A nanobody against a THUMP-like domain, edit by edit

Our target is a THUMP-like domain-containing protein from Propionibacteriaceae: MAAPQAFVYEPDGAVVRAGLTDELARLLRADRLDAHAAYLTAPHHLPTPFAEAFAVSEVLPFDEKALRAWVRERGVGTLEIKKRGLDVDPAALRRRLKPKGRAAATLILTPSPSGALALVCSRA

Our starting binder is a nanobody of 123 residues: QVQLQESGGGLVQAGGSLRLTCALSERISSKFYLGWFRQPPGKEREFVASLYVPNGIPHYTDSVKGRFTISRDNAENTLYLQMNSLKTEDTAVYYCAAGNYSSGGDPEYWEYWGQGTQVTVSS

Modelled complex:
């Protein structure tokens, strides 16, 4: 397992259901972010049909106060929220974060050994 | 024992330049965020700049954008703040810091701190 690197991969659902996430990690030379959620991370971008890749620009704690402050500071209005392995409703969270700005952003929510994280990303 | 150590502060005239240096222990060099904060006289500590180590993307507070540059030398385990076009308003104790989160510049989310170096900008 590794802390977030420059890229995060979301394995295709079929890969996860087939139990092939660790094989995909080996192919990508990537590591799991957490033992219980199917996100992978690496310092490099390797295109693959088996996962969607995201470039990480910021790492935030999964803390609603911190996320609301970040939304305001960065002027985020169009907010996509993705998650695995956390008991959170993305649509309800998005409404509570009140994204009213002009910028677009994607958050990936994931557990990790150091606690739940919110990764600010863009599709690679 | 010392995890982060600032140096390079001093007295400089307005319009001048100064380069701050922060020596990092190997323990700190694994953190994903390195940054600079400052505490002006009689004010709370405030965010200046941060660097997301894995991709080198910097962030700056608006008042220093275009004048200050944050950078890192991996070989020397050193963080820098190049400060150009200094103003009297830049007078403060400057702190380097490290952590795993940007947190919008909120100091409570930064885990490790230096002891500070004084920068005084005279008119």
């Amino acid at each position: 397992m590794a802390a977030p690197q420059a890229f995060v991969y979301e394995p295709d659902g079929a890969v996860v259901r087939a139990g092939l996430t660790d094989e995909l990690a080996r192919l990508l030379r990537a590591d799991r972010l957490d033992a219980h959620a199917a996100y992978l991370t690496a310092p490099h971008h390797l295109p693959t049909p088996f996962a969607e890749a995201f470039a990480v620009s910021e790492v935030l704690p999964f803390d609603e106060k911190a996320l609301r402050a970040w939304v305001r500071e960065r002027g985020v209005g169009t907010l996509e929220i993705k998650k695995r392995g956390l008991d959170v409703d993305p649509a309800a969270l998005r409404r509570r974060l009140k994204p009213k700005g002009r910028a677009a952003a994607t958050l990936i929510l994931t557990p990790s050994p150091s606690g739940a994280l919110a990764l600010v990303c863009s599709r690679a | 024992q010392v995890q982060l150590q600032e140096s390079g502060g001093g007295l400089v005239q307005a319009g001048g330049s100064l380069r701050l240096t922060c020596a990092l222990s190997e323990r700190i060099s694994s953190k994903f965020y390195l940054g600079w904060f400052r505490q002006p006289p009689g004010k709370e500590r405030e965010f200046v700049a941060s660097l997301y180590v894995p991709n080198g993307i910097p962030h700056y507070t608006d008042s220093v954008k275009g004048r200050f540059t944050i950078s890192r030398d991996n070989a020397e385990n050193t963080l820098y703040l190049q400060m150009n076009s200094l103003k009297t308003e830049d007078t403060a104790v400057y702190y380097c810091a490290a952590g795993n989160y940007s947190s919008g510049g909120d100091p409570e989310y930064w885990e490790y701190w230096g002891q500070g170096t004084q920068v005084t900008v005279s008119s």

The site centers on a target strand running from V56 to P61, with L117 alongside. Around it lie the loop residues P4, Q5, A6 and S114, and a helix carrying A66, A69, E73 and R74. Numbering is sequential along each chain, with no antibody scheme applied. Every structure here is modeled, and every effect on binding is a prediction rather than a measurement.

At the outset, the binder's Y33 and S102 hydrogen-bond to the backbone of target V59. Its CDR2 loop lies along target V56 to E58, and Y101 in CDR3 covers target V59, L60, P61 and L117. All edits are to the binder, and each design is compared with the best so far, which we call the reference.

We begin with Y33->H in CDR1, which is predicted to strongly favor binding to the target. The tyrosine packs against target V59 and hydrogen-bonds to its backbone. Histidine does both and also touches target E58, so the smaller polar ring may fit this strand better. Elsewhere, binder Y52 gains contacts with target Q5 and S57, and binder E108 forms a salt bridge with target K65. This becomes the reference.

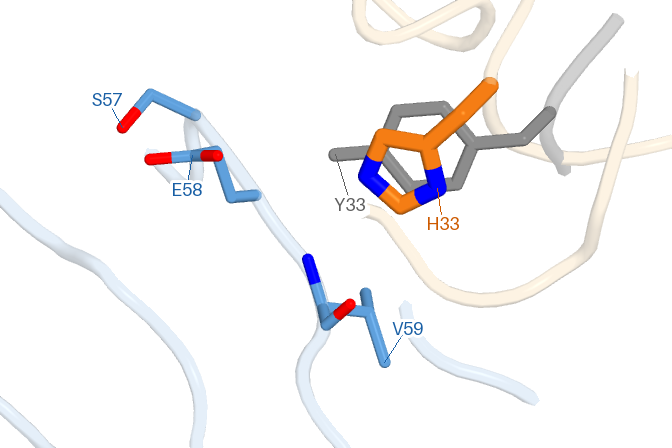
Y33->H beside target S57, E58 and V59, with the old side chain gray, the new one orange and the target blue. Each close-up shows one of several predicted models, with close polar atoms joined by dashes; the text follows the consensus of the predictions, so the two can differ.

If the binder undergoes Y52->F + G104->W + G105->S, its complex is expected to form more readily. In CDR2, F52 gives up hydrogen bonds to the backbone of target P4 and Q5 but stays against the strand. In CDR3, two glycines that only grazed the target give way to W104, which rests on target E73 and R74, and S105, which hydrogen-bonds to E73. This grip on the helix plausibly outweighs the losses, which include the K65 salt bridge. All three edits carry forward.

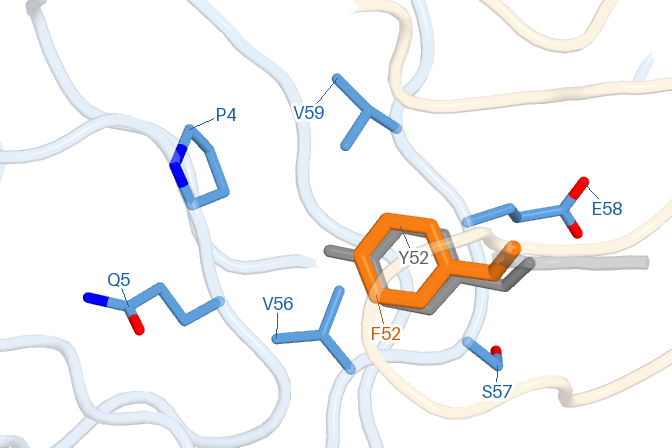
Y52->F with target P4, Q5 and V56 to V59.

Now take I57->M + Y101->W + Y109->F. The predicted hold on the target is much looser. M57 still touches target S57, W101 covers the same four residues as the tyrosine, and F109 adds target A66 to its contact with P61. The contacts do not explain the loss, and the reference stands.

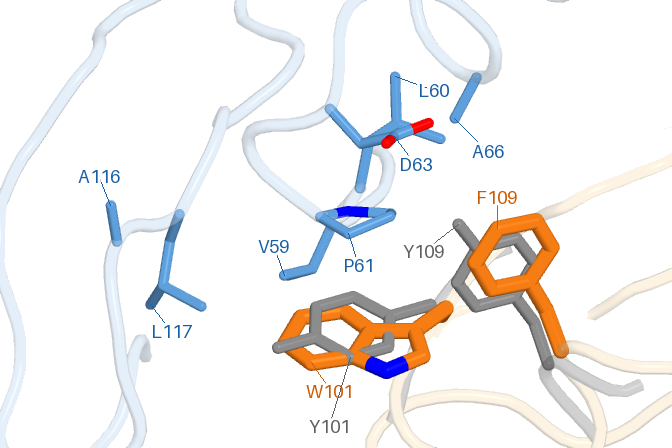
Y101->W + Y109->F around target V59 to P61, A66 and L117.

Placed in the reference, F52->Y + P54->N + H59->Y shifts predicted binding very unfavorably. These three CDR2 positions normally touch target Q5 and the strand from V56 to V59. The variant has no reliable docked structure, so we cannot read its contacts or divide the blame.

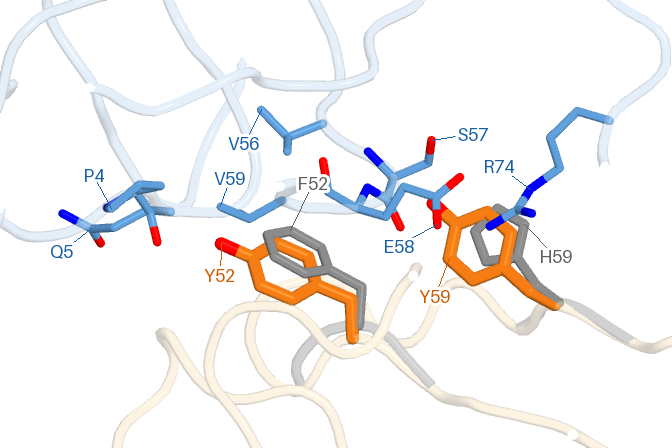
F52->Y + H59->Y laid onto the earlier pose, near target P4, Q5, V56 to V59 and R74.

In the modeled complex, the P54->E variant binds far less favorably than the reference. The proline rests against target Q5, whereas the glutamate variant cannot be placed with confidence. Proline restricts the backbone, so it may hold CDR2 in shape, and a negative charge may also suit this spot poorly. We keep the proline.

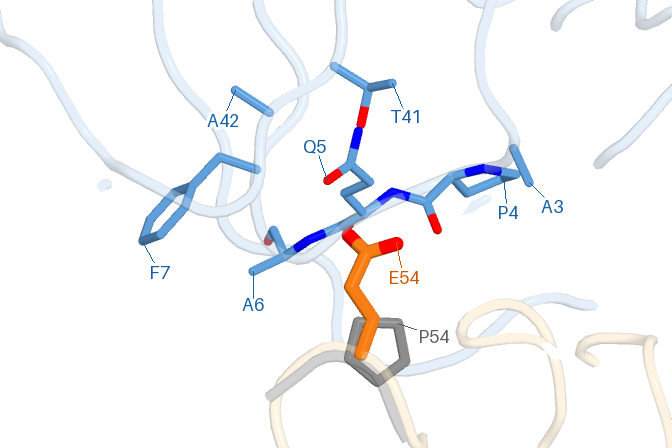
P54->E laid onto the earlier pose, near target A3 to F7.

What F32->L + Y101->P + W104->G produces is much weaker predicted binding, again without a trustworthy pose. Three aromatic rings disappear together: one from target A3, P4 and V59, one from the patch around P61, and one from E73 and R74. Losing so much packing is a plausible cause, though no edit can be singled out here.

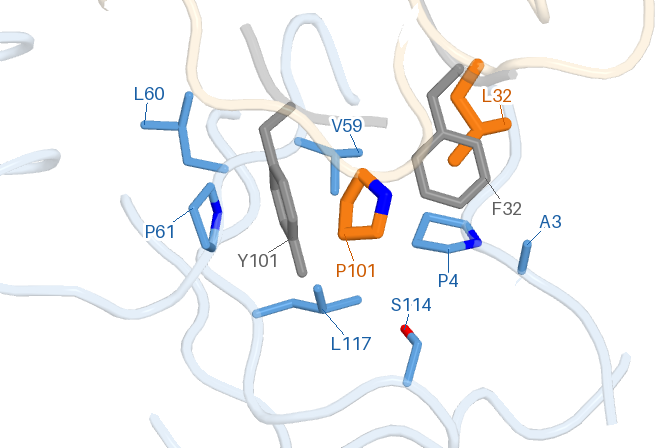
Y101->P + F32->L near target A3, P4, V59 to P61 and L117.

The combination I57->L + S105->R + Y109->L is predicted to strongly disfavor binding. In the reference, these positions touch target S57, E73 and P61, respectively. Arginine might pair with E73, but it also brings a long, positive side chain near target R74. With the variant's placement uncertain, any such clash remains a guess.

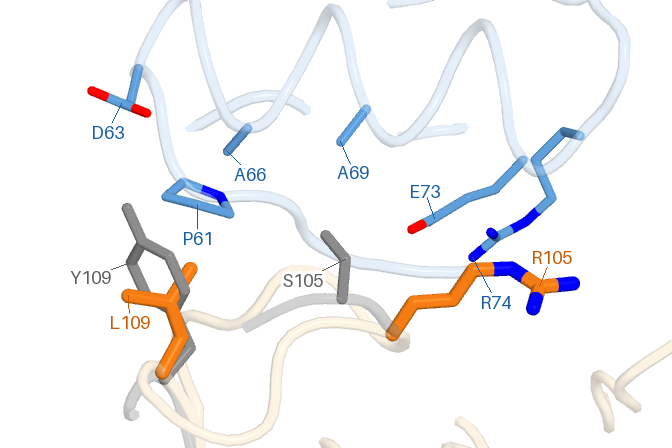
S105->R + Y109->L laid onto the earlier pose, near target P61, A66, E73 and R74.

With F32->L + S103->M, the complex is expected to form more readily. L32 lets go of target A3 but keeps P4 and V59. In CDR3, S103 had no lasting contact, while methionine reaches target P61 and A66. A flexible, nonpolar side chain suits those hydrophobic neighbors and may account for the gain, although the edits are not separated. Both enter the reference.

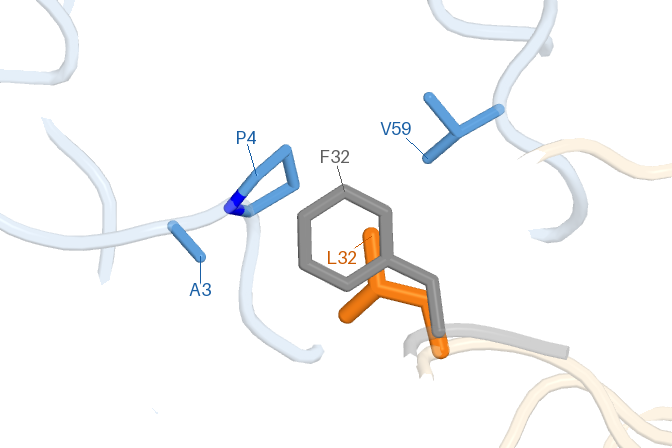
F32->L beside target A3, P4 and V59.

Next comes Y101->R + Y109->F, and the computed hold is much looser. Both tyrosines lie against target P61, and Y101 also covers V59, L60 and L117. No dependable pose emerges for the variant. Putting a charge on this hydrophobic patch is a likely cost, but the lost hydroxyl at 109 could matter too.

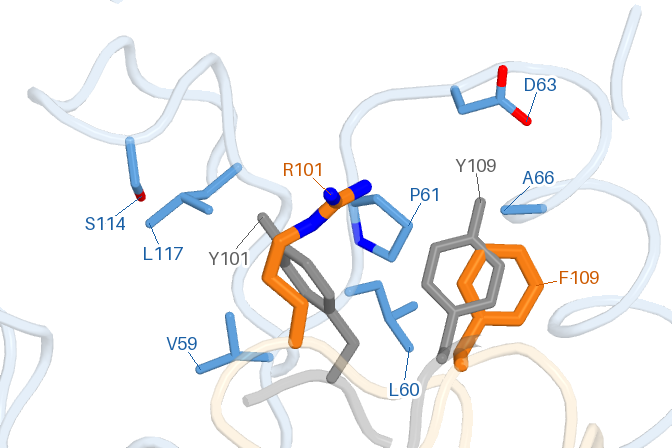
Y101->R + Y109->F laid onto the earlier pose, near target V59 to P61 and L117.

Introducing K31->V + H59->Q shifts predicted binding favorably. Neither lysine nor valine at position 31 in CDR1 makes a persistent contact. The binder's H59 touches target S57 and E58, and glutamine retains only E58. The contacts offer no clear reason for the improvement. We carry both edits forward.

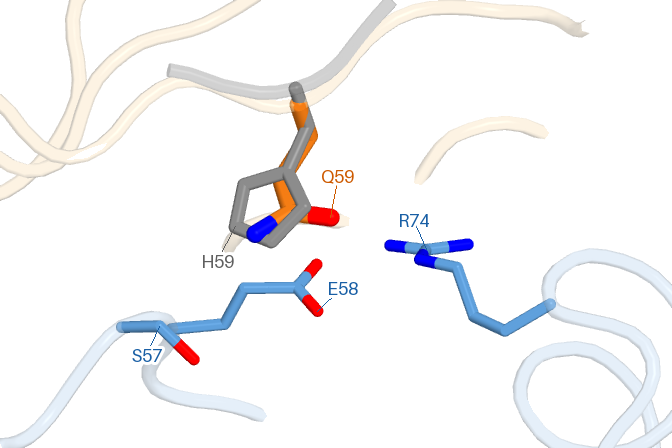
H59->Q near target S57, E58 and R74.

The F52->L + I57->V variant is modeled as binding far less favorably than the reference. F52 spans target Q5, V56, S57 and V59, and I57 leans on S57. Both replacements stay hydrophobic but are smaller, which may leave CDR2 loosely packed. The pose is too uncertain to confirm that.

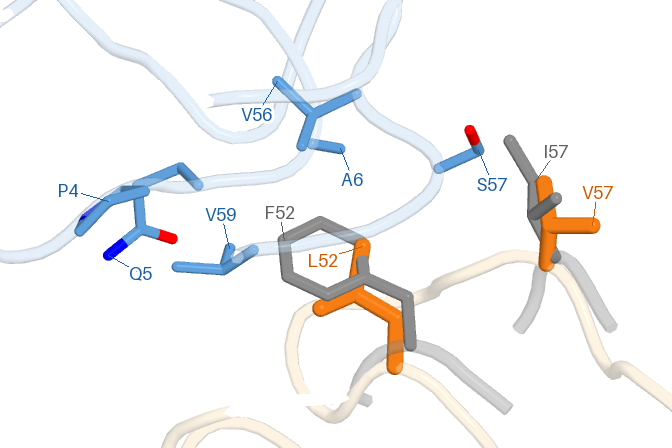
F52->L + I57->V near target P4 to A6, V56, S57 and V59.

The pair Q59->R + Y101->R yields much weaker predicted binding. The binder's R59 forms a salt bridge with target E58, but sits close to the like charge of target R74. R101 hydrogen-bonds to the backbone of target S114 and keeps P61 and L117, yet loses V59 and L60. Several CDR2 contacts vanish too. The new polar bonds apparently cannot make up for these costs.

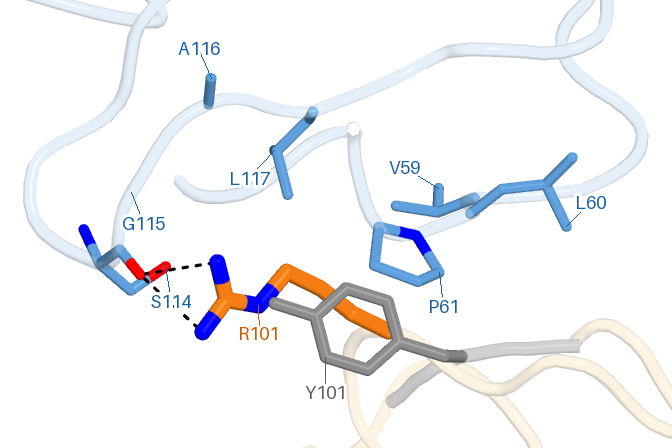
Y101->R with target V59 to P61 and S114 to L117.

On its own, Y101->H is predicted to strongly disfavor binding. Histidine still lies against target V59, L60 and P61, but no longer reaches L117. This suggests that the patch needs tyrosine's reach and its less polar ring. Size alone is probably not enough, since tryptophan reached L117 in an earlier design that also lost, albeit with two other edits.

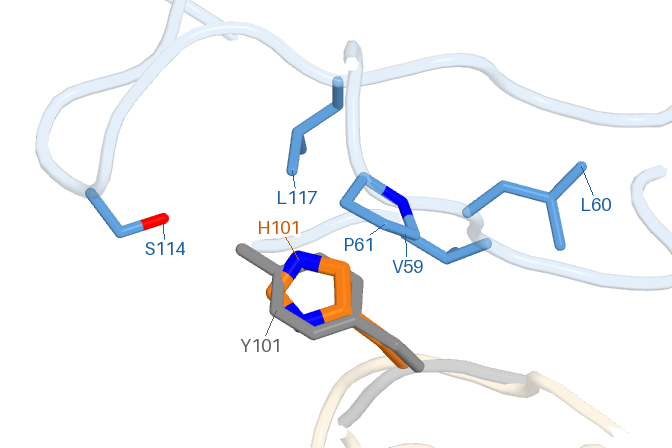
Y101->H beside target V59 to P61, S114 and L117.

If the binder takes on Q59->K + W104->Y, the complex is expected to form much less readily. Lysine touches target E58 as glutamine did, without making a salt bridge. Y104 keeps target E73 and R74 and adds a hydrogen bond to R74, while binder F52 loses target Q5. Tryptophan's broader face may be worth more than that bond, though the lysine could equally be responsible.

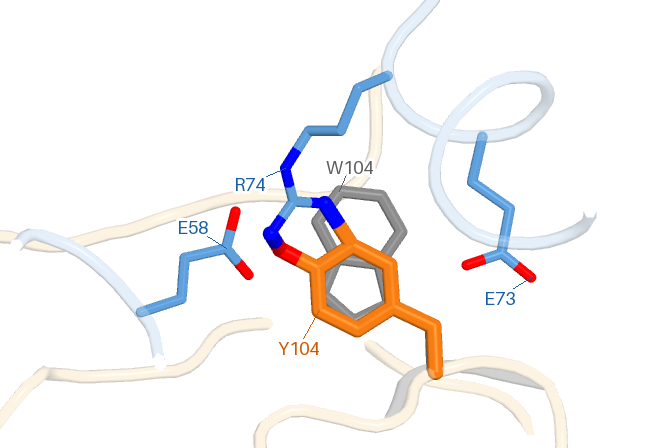
W104->Y near target E58, E73 and R74.

Consider L32->I + S105->R + Y109->F, for which the predicted hold is much looser. I32 trades target V59 for A3, and F109 stays on P61. R105 replaces serine's hydrogen bonds to target E73 with a salt bridge, but comes near the positive R74. The whole binder shifts, gaining some contacts while H33, F52 and N55 each lose one. Repulsion or the changed seating may outweigh the salt bridge.

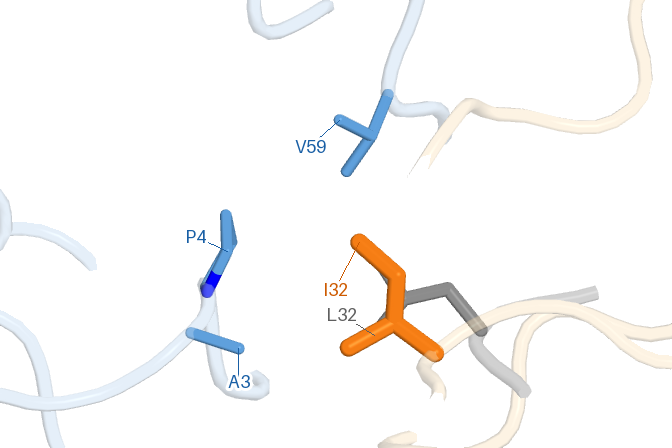
L32->I beside target A3, P4 and V59.

Placed alone in the reference, W104->G shifts predicted binding very unfavorably. Tryptophan lies against target E73 and R74, and glycine only brushes them. A new contact between binder Q59 and target R74 does not compensate. This isolates the tryptophan's value, which probably comes from laying a broad ring against those long side chains, and perhaps from steadying CDR3.

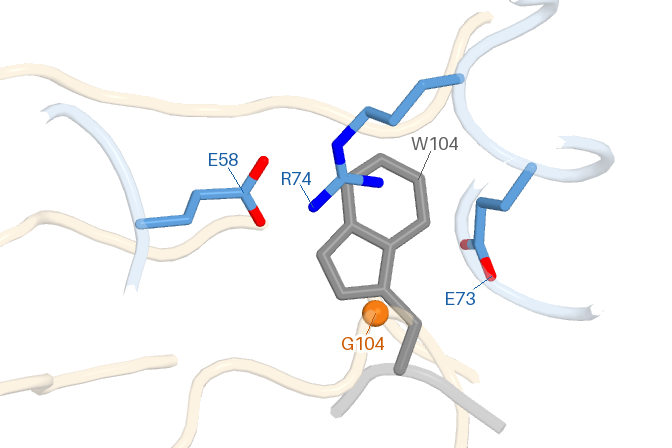
W104->G near target E58, E73 and R74.

In the modeled complex, the F52->Y variant binds about as favorably as the reference. Tyrosine keeps all four of phenylalanine's packing partners and restores hydrogen bonds to the backbone of target P4 and Q5. Those bonds bring no clear gain, perhaps because they merely replace bonds to water. The shared ring seems to be what matters, and F52 stays.

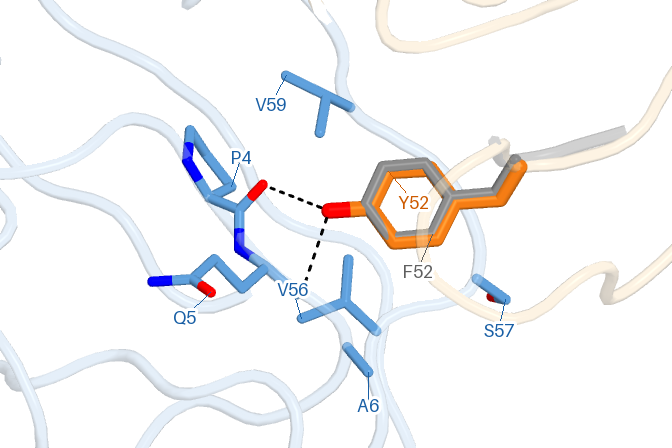
F52->Y with target P4 to A6, V56, S57 and V59.

What H33->L + W104->Y produces is much weaker predicted binding. Leucine loses histidine's packing on target E58 and V59, along with the backbone hydrogen bond, which its side chain cannot make. Y104 hydrogen-bonds to target R74 but leaves E73. Contacts rearrange elsewhere, with CDR2 losing more than it gains. Either edit could be costly, and neither is kept.

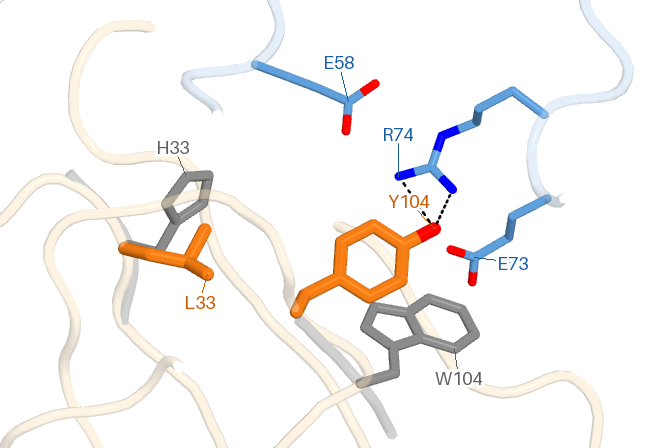
H33->L + W104->Y near target E58, E73 and R74, with the old binder laid onto the new pose.

The best design overall is therefore the reference carrying K31->V + F32->L + Y33->H + Y52->F + H59->Q + S103->M + G104->W + G105->S. Its interface is modeled with confidence, and it is predicted to bind far better than the starting nanobody.

Its sequence is: QVQLQESGGGLVQAGGSLRLTCALSERISSVLHLGWFRQPPGKEREFVASLFVPNGIPQYTDSVKGRFTISRDNAENTLYLQMNSLKTEDTAVYYCAAGNYSMWSDPEYWEYWGQGTQVTVSS

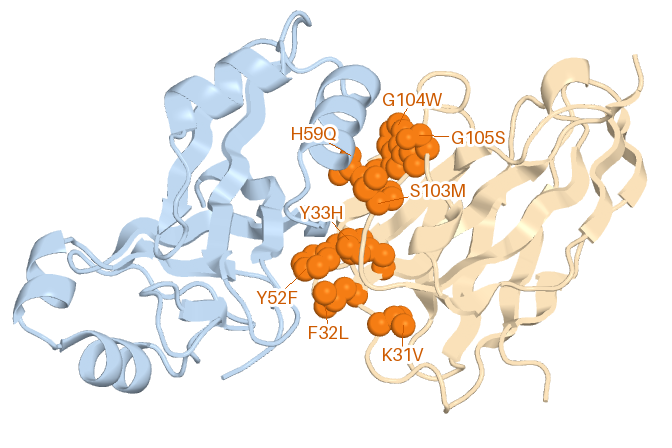
The final complex, with the target pale blue, the binder pale orange and the side chains that differ from the start as orange spheres.

So what does this target want? Along its strand, the predictions favor a compact polar ring at binder position 33, where histidine bonds to the backbone of target V59, and an aromatic ring at 52, either phenylalanine or tyrosine. They favor keeping proline at 54 and tyrosine at 101, which spans target V59 to L117 through L60 and P61. The binder's N55 and S102 supply backbone-directed hydrogen bonds throughout the strand region, though neither was varied.

Toward the helix, the predictions favor tryptophan at 104 against target E73 and R74. They also support a small hydrogen-bonding serine at 105, a nonpolar methionine at 103, leucine at 32 and a neutral glutamine at 59, although each arrived with other edits.

The predictions argue against shrinking the rings at 101 and 104, and against glutamate at 54. Every design that adds a positive charge at 59, 101 or 105 also fares much worse, as does every one that alters I57 or Y109, always in combination with other edits. On this surface, close packing appears to count for more than an extra salt bridge or hydrogen bond.